Side-chain swaps in a nanobody against a DUF4157 domain-containing protein

The target is a DUF4157 domain-containing protein, or possibly one domain of it: MVAAAKPDRFDALEAYVSELQEALGITIWKVTVIREASDVEAWADINPHEQAESAELRVSYDFWKQTPEHQREILAHEMLHIVTARLDQTVESLEEAFGKVAWAVYEPQYVNATERVVDHIAKVLAPNLPLPAFPKA

The starting binder is a nanobody (VHH): QVQLQESGGGLVQPGGSLRLSCAASGFTFSDYYMSWVRQAPGEGREWVSTISFGGDSTYYADSVKGRFTIARDNVKNTLYLLMDSLKSDDTAVYYCARHRGFSSPFDYWGQGTQVTVSS

In silico complex, binder last:
């Protein structure tokens, strides 16, 4: 007896992430989708490791409830952090040179500026990226 | 000290309207995305709406799209949710939350304001 296994939504997410990597020109990076449900605090996050050219991607329970257009924009935003990873690493390497006081002043400003750049680029690019189609739960 | 204080909740009839407010203090309000999240009794939290730093982008859950409007006033440091055409399904405690960017975790929440929609 053979029943075709229905692809789960994490399998579909892995495939879609590969499509986004092609469209964004970051195929050398290994992106691992973490299969644990995350909590409600964000739609997604990514943790890039610039030297290894690898990243972990997580999505929240609420991510699956978003429209395909919104899911696309969320994931494009996270994937763009891969594009900026070397710049981010270059800035992060200044922490020791700055010392604790100066870094505490600077780092929040850098993070805010980076989020604004990534937001802007994701918003402009997302309409030209493929739409996802994830299986319902 | 970071503070988010919601207000404007109450009892309304179906089809009615409410305007929720969230007063923010203790941080640079315009540096944050702001969101509304609601929780009905016995349910998990449900994201409702999000607004970008300057208000140029707004996002809505399908269940509220066309009926709710999120807005912010970065001079008064206040977030708003204009709720029209209310339904019993909208009954919940409504929280405002801040986050650093589009999909960043919510890092601070208000205490919530109760909205009850019943005949």
């Amino acid at each position: 007896m053979v029943a075709a296994a229905k692809p789960d939504r994490f399998d579909a997410l892995e495939a879609y992430v590969s499509e986004l990597q092609e469209a964004l020109g970051i195929t050398i990076w290994k992106v691992t989708v973490i299969r644990e449900a995350s909590d409600v605090e964000a739609w997604a996050d990514i943790n890039p490791h610039e030297q290894a050219e690898s990243a972990e991607l997580r999505v929240s329970y609420d991510f699956w409830k978003q429209t395909p257009e919104h899911q696309r924009e969320i994931l494009a935003h996270e994937m763009l952090h891969i594009v900026t990873a070397r710049l981010d690493q270059t800035v992060e390497s200044l922490e020791e040179a700055f010392g604790k006081v100066a870094w505490a002043v600077y780092e929040p400003q850098y993070v805010n500026a980076t989020e604004r750049v990534v937001d802007h680029i994701a918003k402009v690019l997302a309409p030209n990226l493929p739409l996802p189609a994830f299986p319902k739960a | 000290q970071v503070q988010l204080q919601e207000s404007g909740g109450g009892l309304v009839q179906p089809g009615g309207s409410l305007r929720l407010s969230c007063a923010a203090s203790g941080f640079t309000f315009s540096d944050y995305y702001m969101s509304w999240v609601r929780q009905a009794p016995g349910e998990g939290r449900e994201w409702v709406s999000t607004i970008s730093f300057g208000g140029d982008s707004t996002y809505y859950a399908d269940s509220v799209k066309g009926r709710f409007t999120i807005a912010r006033d970065n001079v008064k440091n206040t977030l708003y949710l204009l709720m029209d055409s209310l339904k019993s399904d909208d009954t919940a405690v409504y929280y405002c939350a801040r986050h650093r960017g589009f999909s960043s975790p919510f890092d601070y929440w208000g205490q919530g304001t109760q909205v009850t929609v019943s005949s």

The site on the target combines loop residues (D39 to W43, Q66), a short stretch of strand (A44, D45) and helical residues, among them H70, E73, I74, H77, N112, E115, R116, D119 and K123. Each chain is numbered sequentially, with no antibody scheme applied. All structures and effects on binding described here come from prediction, not from laboratory measurement.

1. The starting nanobody has no reliably predicted position on the target. What does the swap S57Y in its CDR2 loop do? Result: Predicted binding is weaker. A small hydroxyl side chain becomes a large aromatic one, but neither version docks convincingly, so no contacts explain the difference. The starting sequence remains the best design so far.

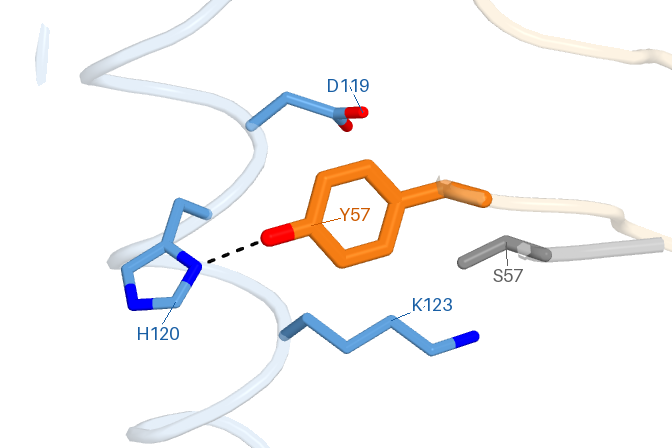
S57Y near target D119, H120 and K123, with the old side chain in gray, the new one in orange and target residues in blue. The close-ups each come from a single predicted structure, whose polar contacts are dashed; the description keeps to bonds found in a majority of the models.

2. What if S57Y is combined with Y59D in CDR2 and P105R in CDR3? Result: The trio comes out behind the start in the prediction. It adds opposite charges to two loops and removes a rigid proline, yet the binder's placement stays uncertain. No single swap can be blamed, and none is kept.

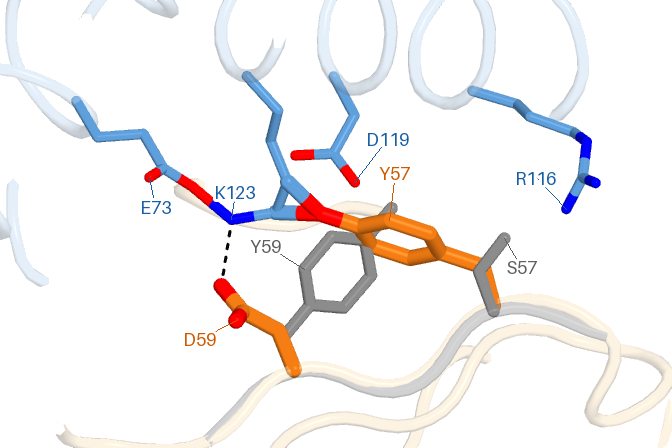
Y59D and S57Y near target E73, R116, D119 and K123, with the old binder laid onto the new pose.

3. How does the starting design respond to F106K in CDR3? Result: Predicted affinity is higher. With phenylalanine there is no dependable complex to inspect; with lysine the binder settles into place, and K106 lies against target E41 and hydrogen-bonds to its backbone. A flexible, positive side chain plausibly suits this acidic loop better than a nonpolar ring does. F106K is carried forward.

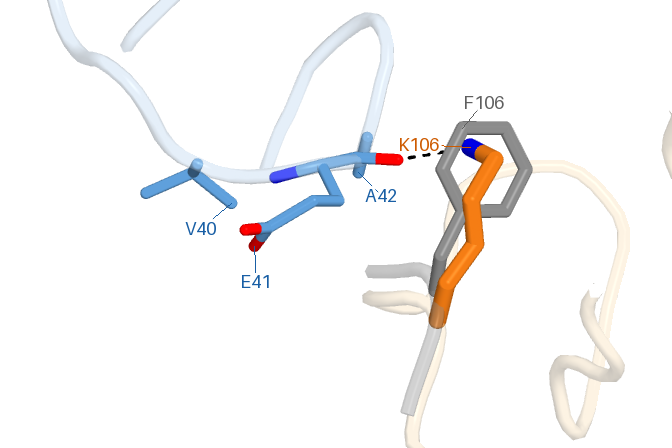
F106K beside target V40, E41 and A42.

4. With K106 in place, what follows from G101Y in CDR3? Result: Predicted binding is much weaker than for the best design so far. The glycine only grazes target E115, and with tyrosine the binder no longer has a trustworthy placement. Glycine may matter because it takes up so little room, or because it permits a backbone shape that other residues resist. G101 stays.

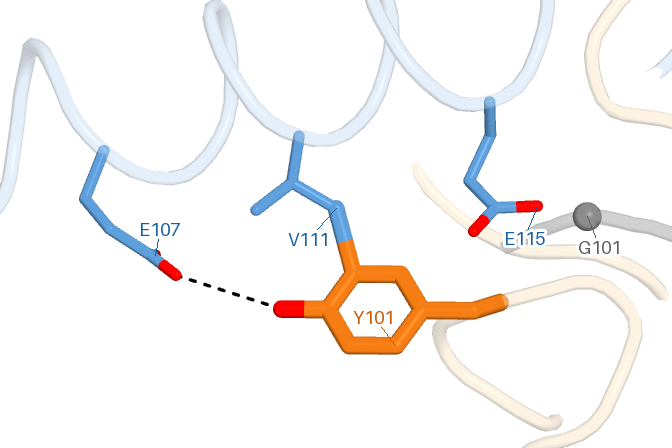
G101Y with target E107, V111 and E115.

5. What happens when CDR3 takes G101S, S104R and K106G together? Result: This design falls far behind in the prediction. Beforehand, binder G101 brushes target E115, binder S104 lightly meets target E41, A42 and E115, and binder K106 bonds to the backbone of target E41. Afterward, the docking is unresolved. Losing the lysine or the glycine could be responsible, as could adding a bulky arginine. All three swaps are dropped.

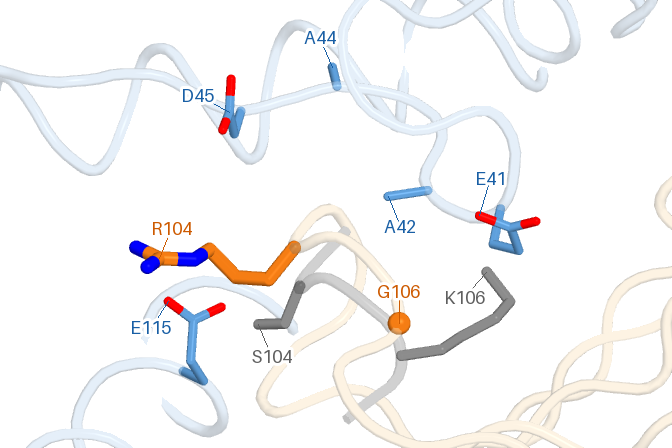
S104R and K106G near target E41, A42, A44, D45 and E115.

6. How do T50F and Y59L in CDR2 fare alongside F102M in CDR3? Result: Predicted affinity is far lower, and the binder cannot be placed with confidence. In the best design so far, all three positions meet target W43. Binder T50 just reaches it, binder Y59 rests on it while hydrogen-bonding to target E73, and binder F102 nestles among target W43, E73, I74 and H77. The swaps probably disturb this aromatic cluster, though their separate effects are unknown. None is retained.

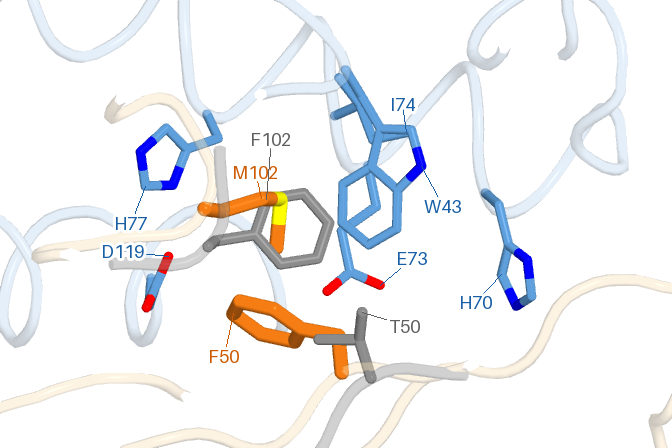
F102M and T50F among target W43, H70, E73, I74, H77 and D119.

7. What is the effect of S30D in CDR1 with S104I and P105D in CDR3? Result: Predicted binding is much stronger. Where binder S104 makes only glancing contact, I104 presses against target E41 and A42, and its backbone hydrogen-bonds to that of E41. Binder D30 keeps the backbone hydrogen bond that serine makes to target R116. Binder D105 has no lasting partner, whereas the proline skims target E41 and A42.

The binder also shifts: its Y32 now lies against target N112 and hydrogen-bonds to it, and its Y33 meets target W43. It gives up hydrogen bonds from its D31 backbone to target N112 and from its S103 to target E78, along with the packing of its Y59 against target E73. Isoleucine's larger nonpolar surface is a plausible contributor, but no swap is tested alone. All three join F106K in the best design so far.

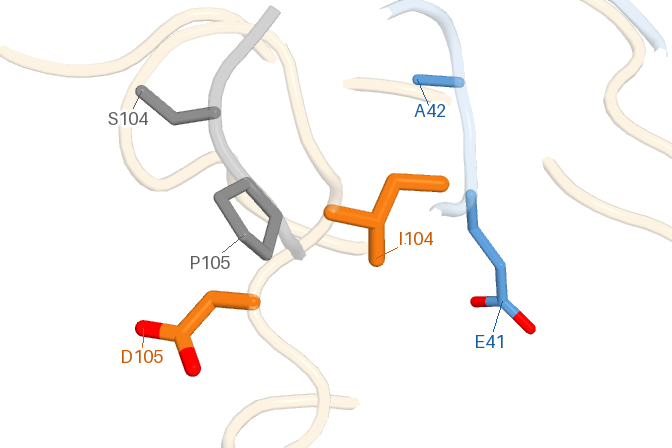
S104I and P105D beside target E41 and A42, with the old binder laid onto the new pose.

8. From this design, where do T50A and Y59L in CDR2 and H99L in CDR3 lead? Result: The variant comes out far behind in the prediction, with no settled binding position. Before the swaps, binder T50 and Y59 both lean on target W43, and Y59 also contacts target H70 and hydrogen-bonds to target E73 and K123. Binder H99 only grazes target A42. Leucine lacks tyrosine's ring and hydroxyl, which may account for part of the loss. The set is discarded.

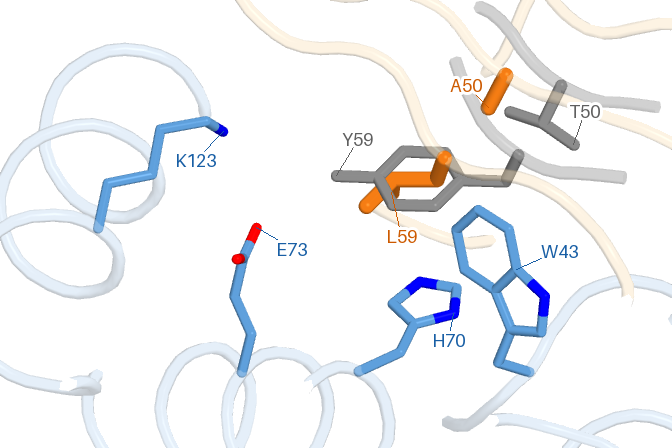
Y59L and T50A with target W43, H70, E73 and K123.

9. What does the binder swap Y59R do by itself? Result: Predicted affinity is much lower. The tyrosine's contacts with target W43, H70, E73 and K123 give way to an uncertain docking. Arginine could in principle pair with E73, but it would also bring positive charge near K123. Since every design with aspartate, leucine or arginine here loses ground, the position appears to prefer a neutral aromatic ring. Y59 stays.

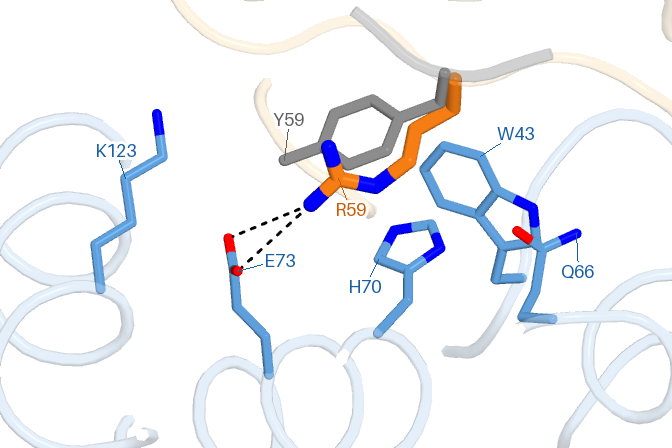
Y59R among target W43, Q66, H70, E73 and K123.

10. How does G101V in CDR3 compare with the best design so far? Result: Predicted binding is far weaker. Glycine scarcely reaches target E115, while valine sits against target H77 and D119, and binder R100 gains a hydrogen bond to target N112. However, binder Y32 loses its hold on N112, and binder Y33 comes off target W43. As with tyrosine in step 4, a side chain here seems to disrupt the wider fit, so the glycine is kept.

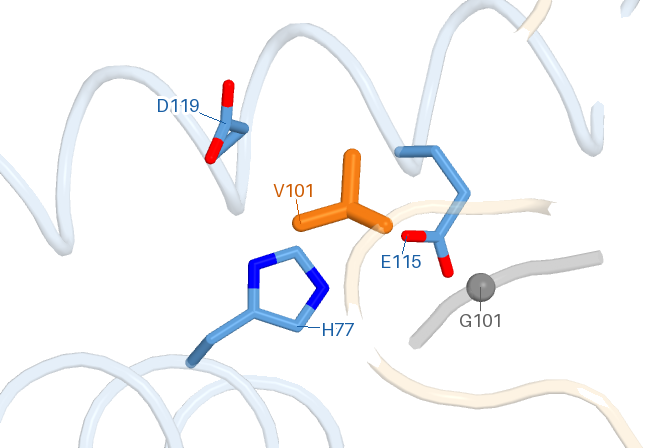
G101V near target H77, E115 and D119.

11. What comes of D107S in CDR3? Result: The swap comes out ahead in the prediction. Neither aspartate nor serine touches the target consistently, so direct contacts do not explain the gain, although neighboring binder K106 picks up packing against target E41. Removing a negative charge may ease the approach to the acidic loop or leave the lysine freer to engage it. D107S is carried forward.

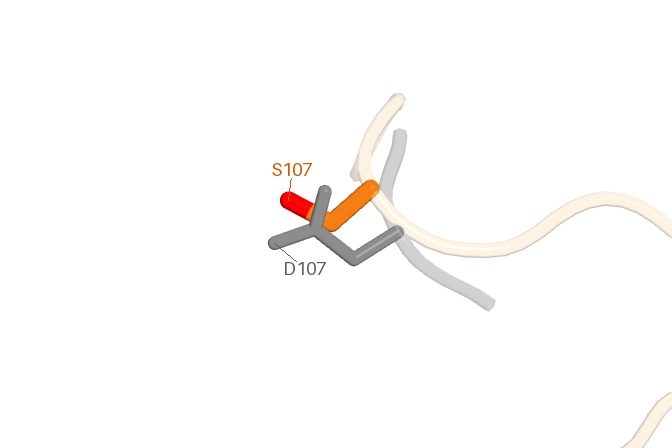
D107S, with no target residue close enough to be drawn.

12. With S107 next door, what does the binder swap K106Y do? Result: Predicted affinity is lower. By this stage the lysine lies along target D39 and E41, forming a salt bridge with D39 and a hydrogen bond to its backbone. Tyrosine contacts E41 and hydrogen-bonds to it, but does not engage D39. Together with step 3, this suggests that positive charge serves better here than an aromatic ring. K106 stays.

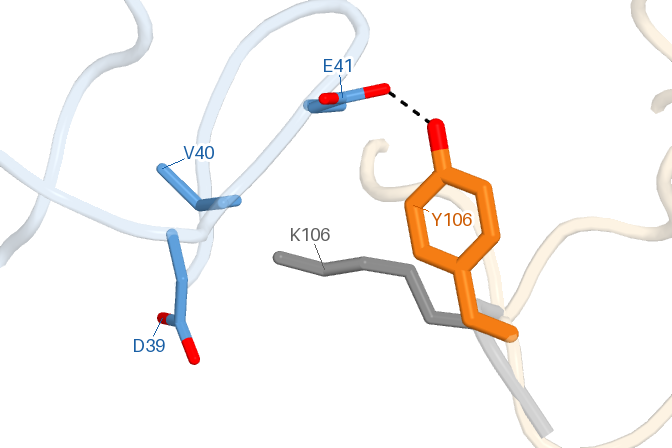
K106Y beside target D39, V40 and E41.

13. What happens with D30S in CDR1 plus I104S and K106F in CDR3? Result: Predicted binding is much weaker, and no reliable complex emerges. These swaps restore starting residues, removing the binder's isoleucine from target E41 and A42 and its lysine from target D39 and E41. Binder position 30 has bonded to target R116 through its backbone as either residue, so the CDR3 swaps are the likelier cause, though this step cannot separate them. None is adopted.

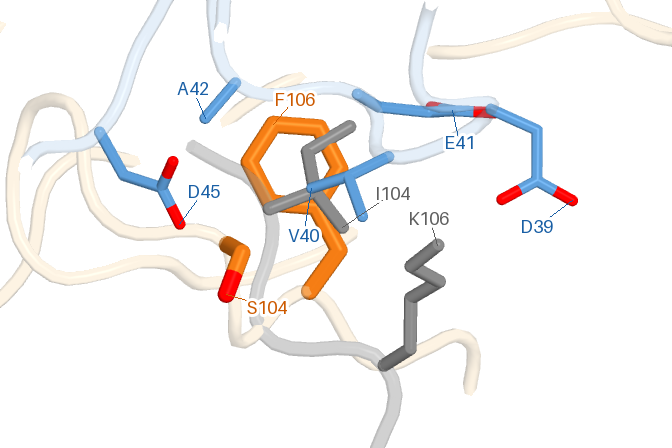
K106F and I104S near target D39, V40, E41, A42 and D45.

14. How does the design respond to F53Q in CDR2? Result: It lands far behind the best design so far in the prediction. The phenylalanine lies across target E115, R116 and D119, whereas glutamine only brushes the last two. Binder Y33 also loses its packing against target W43, binder K106 its packing against target D39, and binder R45 its salt bridge with target E41. Charged side chains have nonpolar stems, and a broad ring probably covers them better than a flexible amide. F53 is retained.

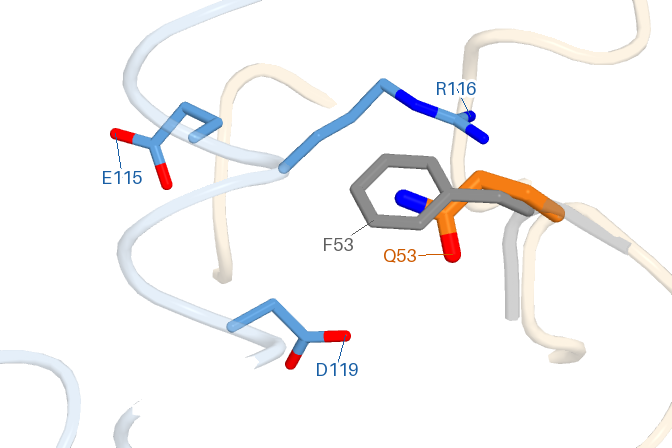
F53Q with target E115, R116 and D119.

15. What about Y33F, F53I and G101N, one swap in each CDR? Result: Predicted affinity is far lower, and the binder's position becomes uncertain. Binder Y33 contacts target W43 and hydrogen-bonds to target D119 and K123, but phenylalanine has no hydroxyl to offer. F53I removes the ring lying over target E115, R116 and D119, while G101N adds bulk near E115. Any of these could contribute, and all are dropped.

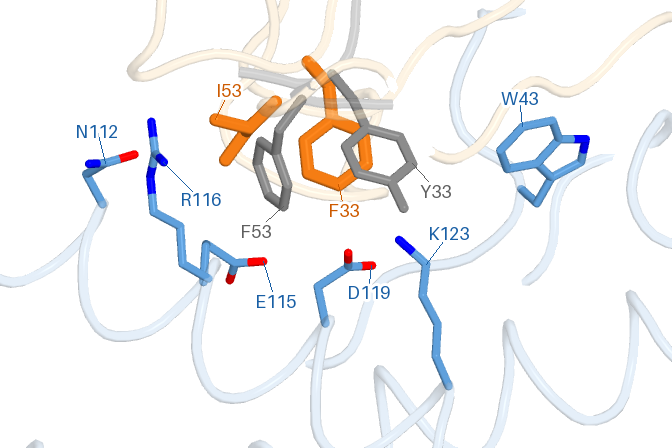
F53I and Y33F among target W43, N112, E115, R116, D119 and K123.

The best design overall comes from step 11 and carries S30D, S104I, P105D, F106K and D107S. Its predicted binding is much stronger than that of the start, and its interface is modelled with confidence.

Its sequence is: QVQLQESGGGLVQPGGSLRLSCAASGFTFDDYYMSWVRQAPGEGREWVSTISFGGDSTYYADSVKGRFTIARDNVKNTLYLLMDSLKSDDTAVYYCARHRGFSIDKSYWGQGTQVTVSS

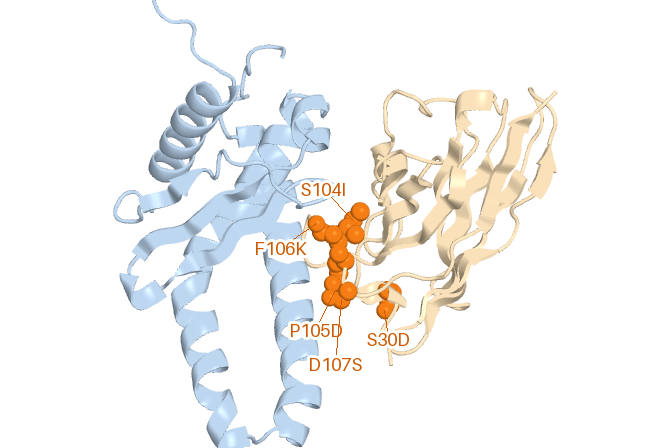
The whole final complex, with the target in pale blue, the binder in pale orange and the side chains that differ from the start as orange spheres.

Along the target's acidic loop, the predictions favor a positive side chain at binder position 106 to pair with target D39, while framework R45 pairs with target E41. They also favor neutral serine over aspartate at binder position 107. Nonpolar binder I104 fits against target E41 and A42, although its benefit is seen only together with D30 and D105.

Elsewhere, aromatic residues carry much of the modelled interface. Binder Y33, W47, Y59 and F102, with the smaller T50, surround target W43, and F102 also bonds backbone to backbone with target W43 and A44. Binder F53 covers target E115, R116 and D119. Polar links run from binder D31 to target R116, from binder Y32 to target N112, and from binder Y33 to target D119 and K123. The predictions favor keeping these rings and leaving binder position 101 as glycine. The clearest things to avoid in the binder are added bulk at 101, an aromatic ring in place of K106, and polar or charged replacements such as F53Q and Y59R.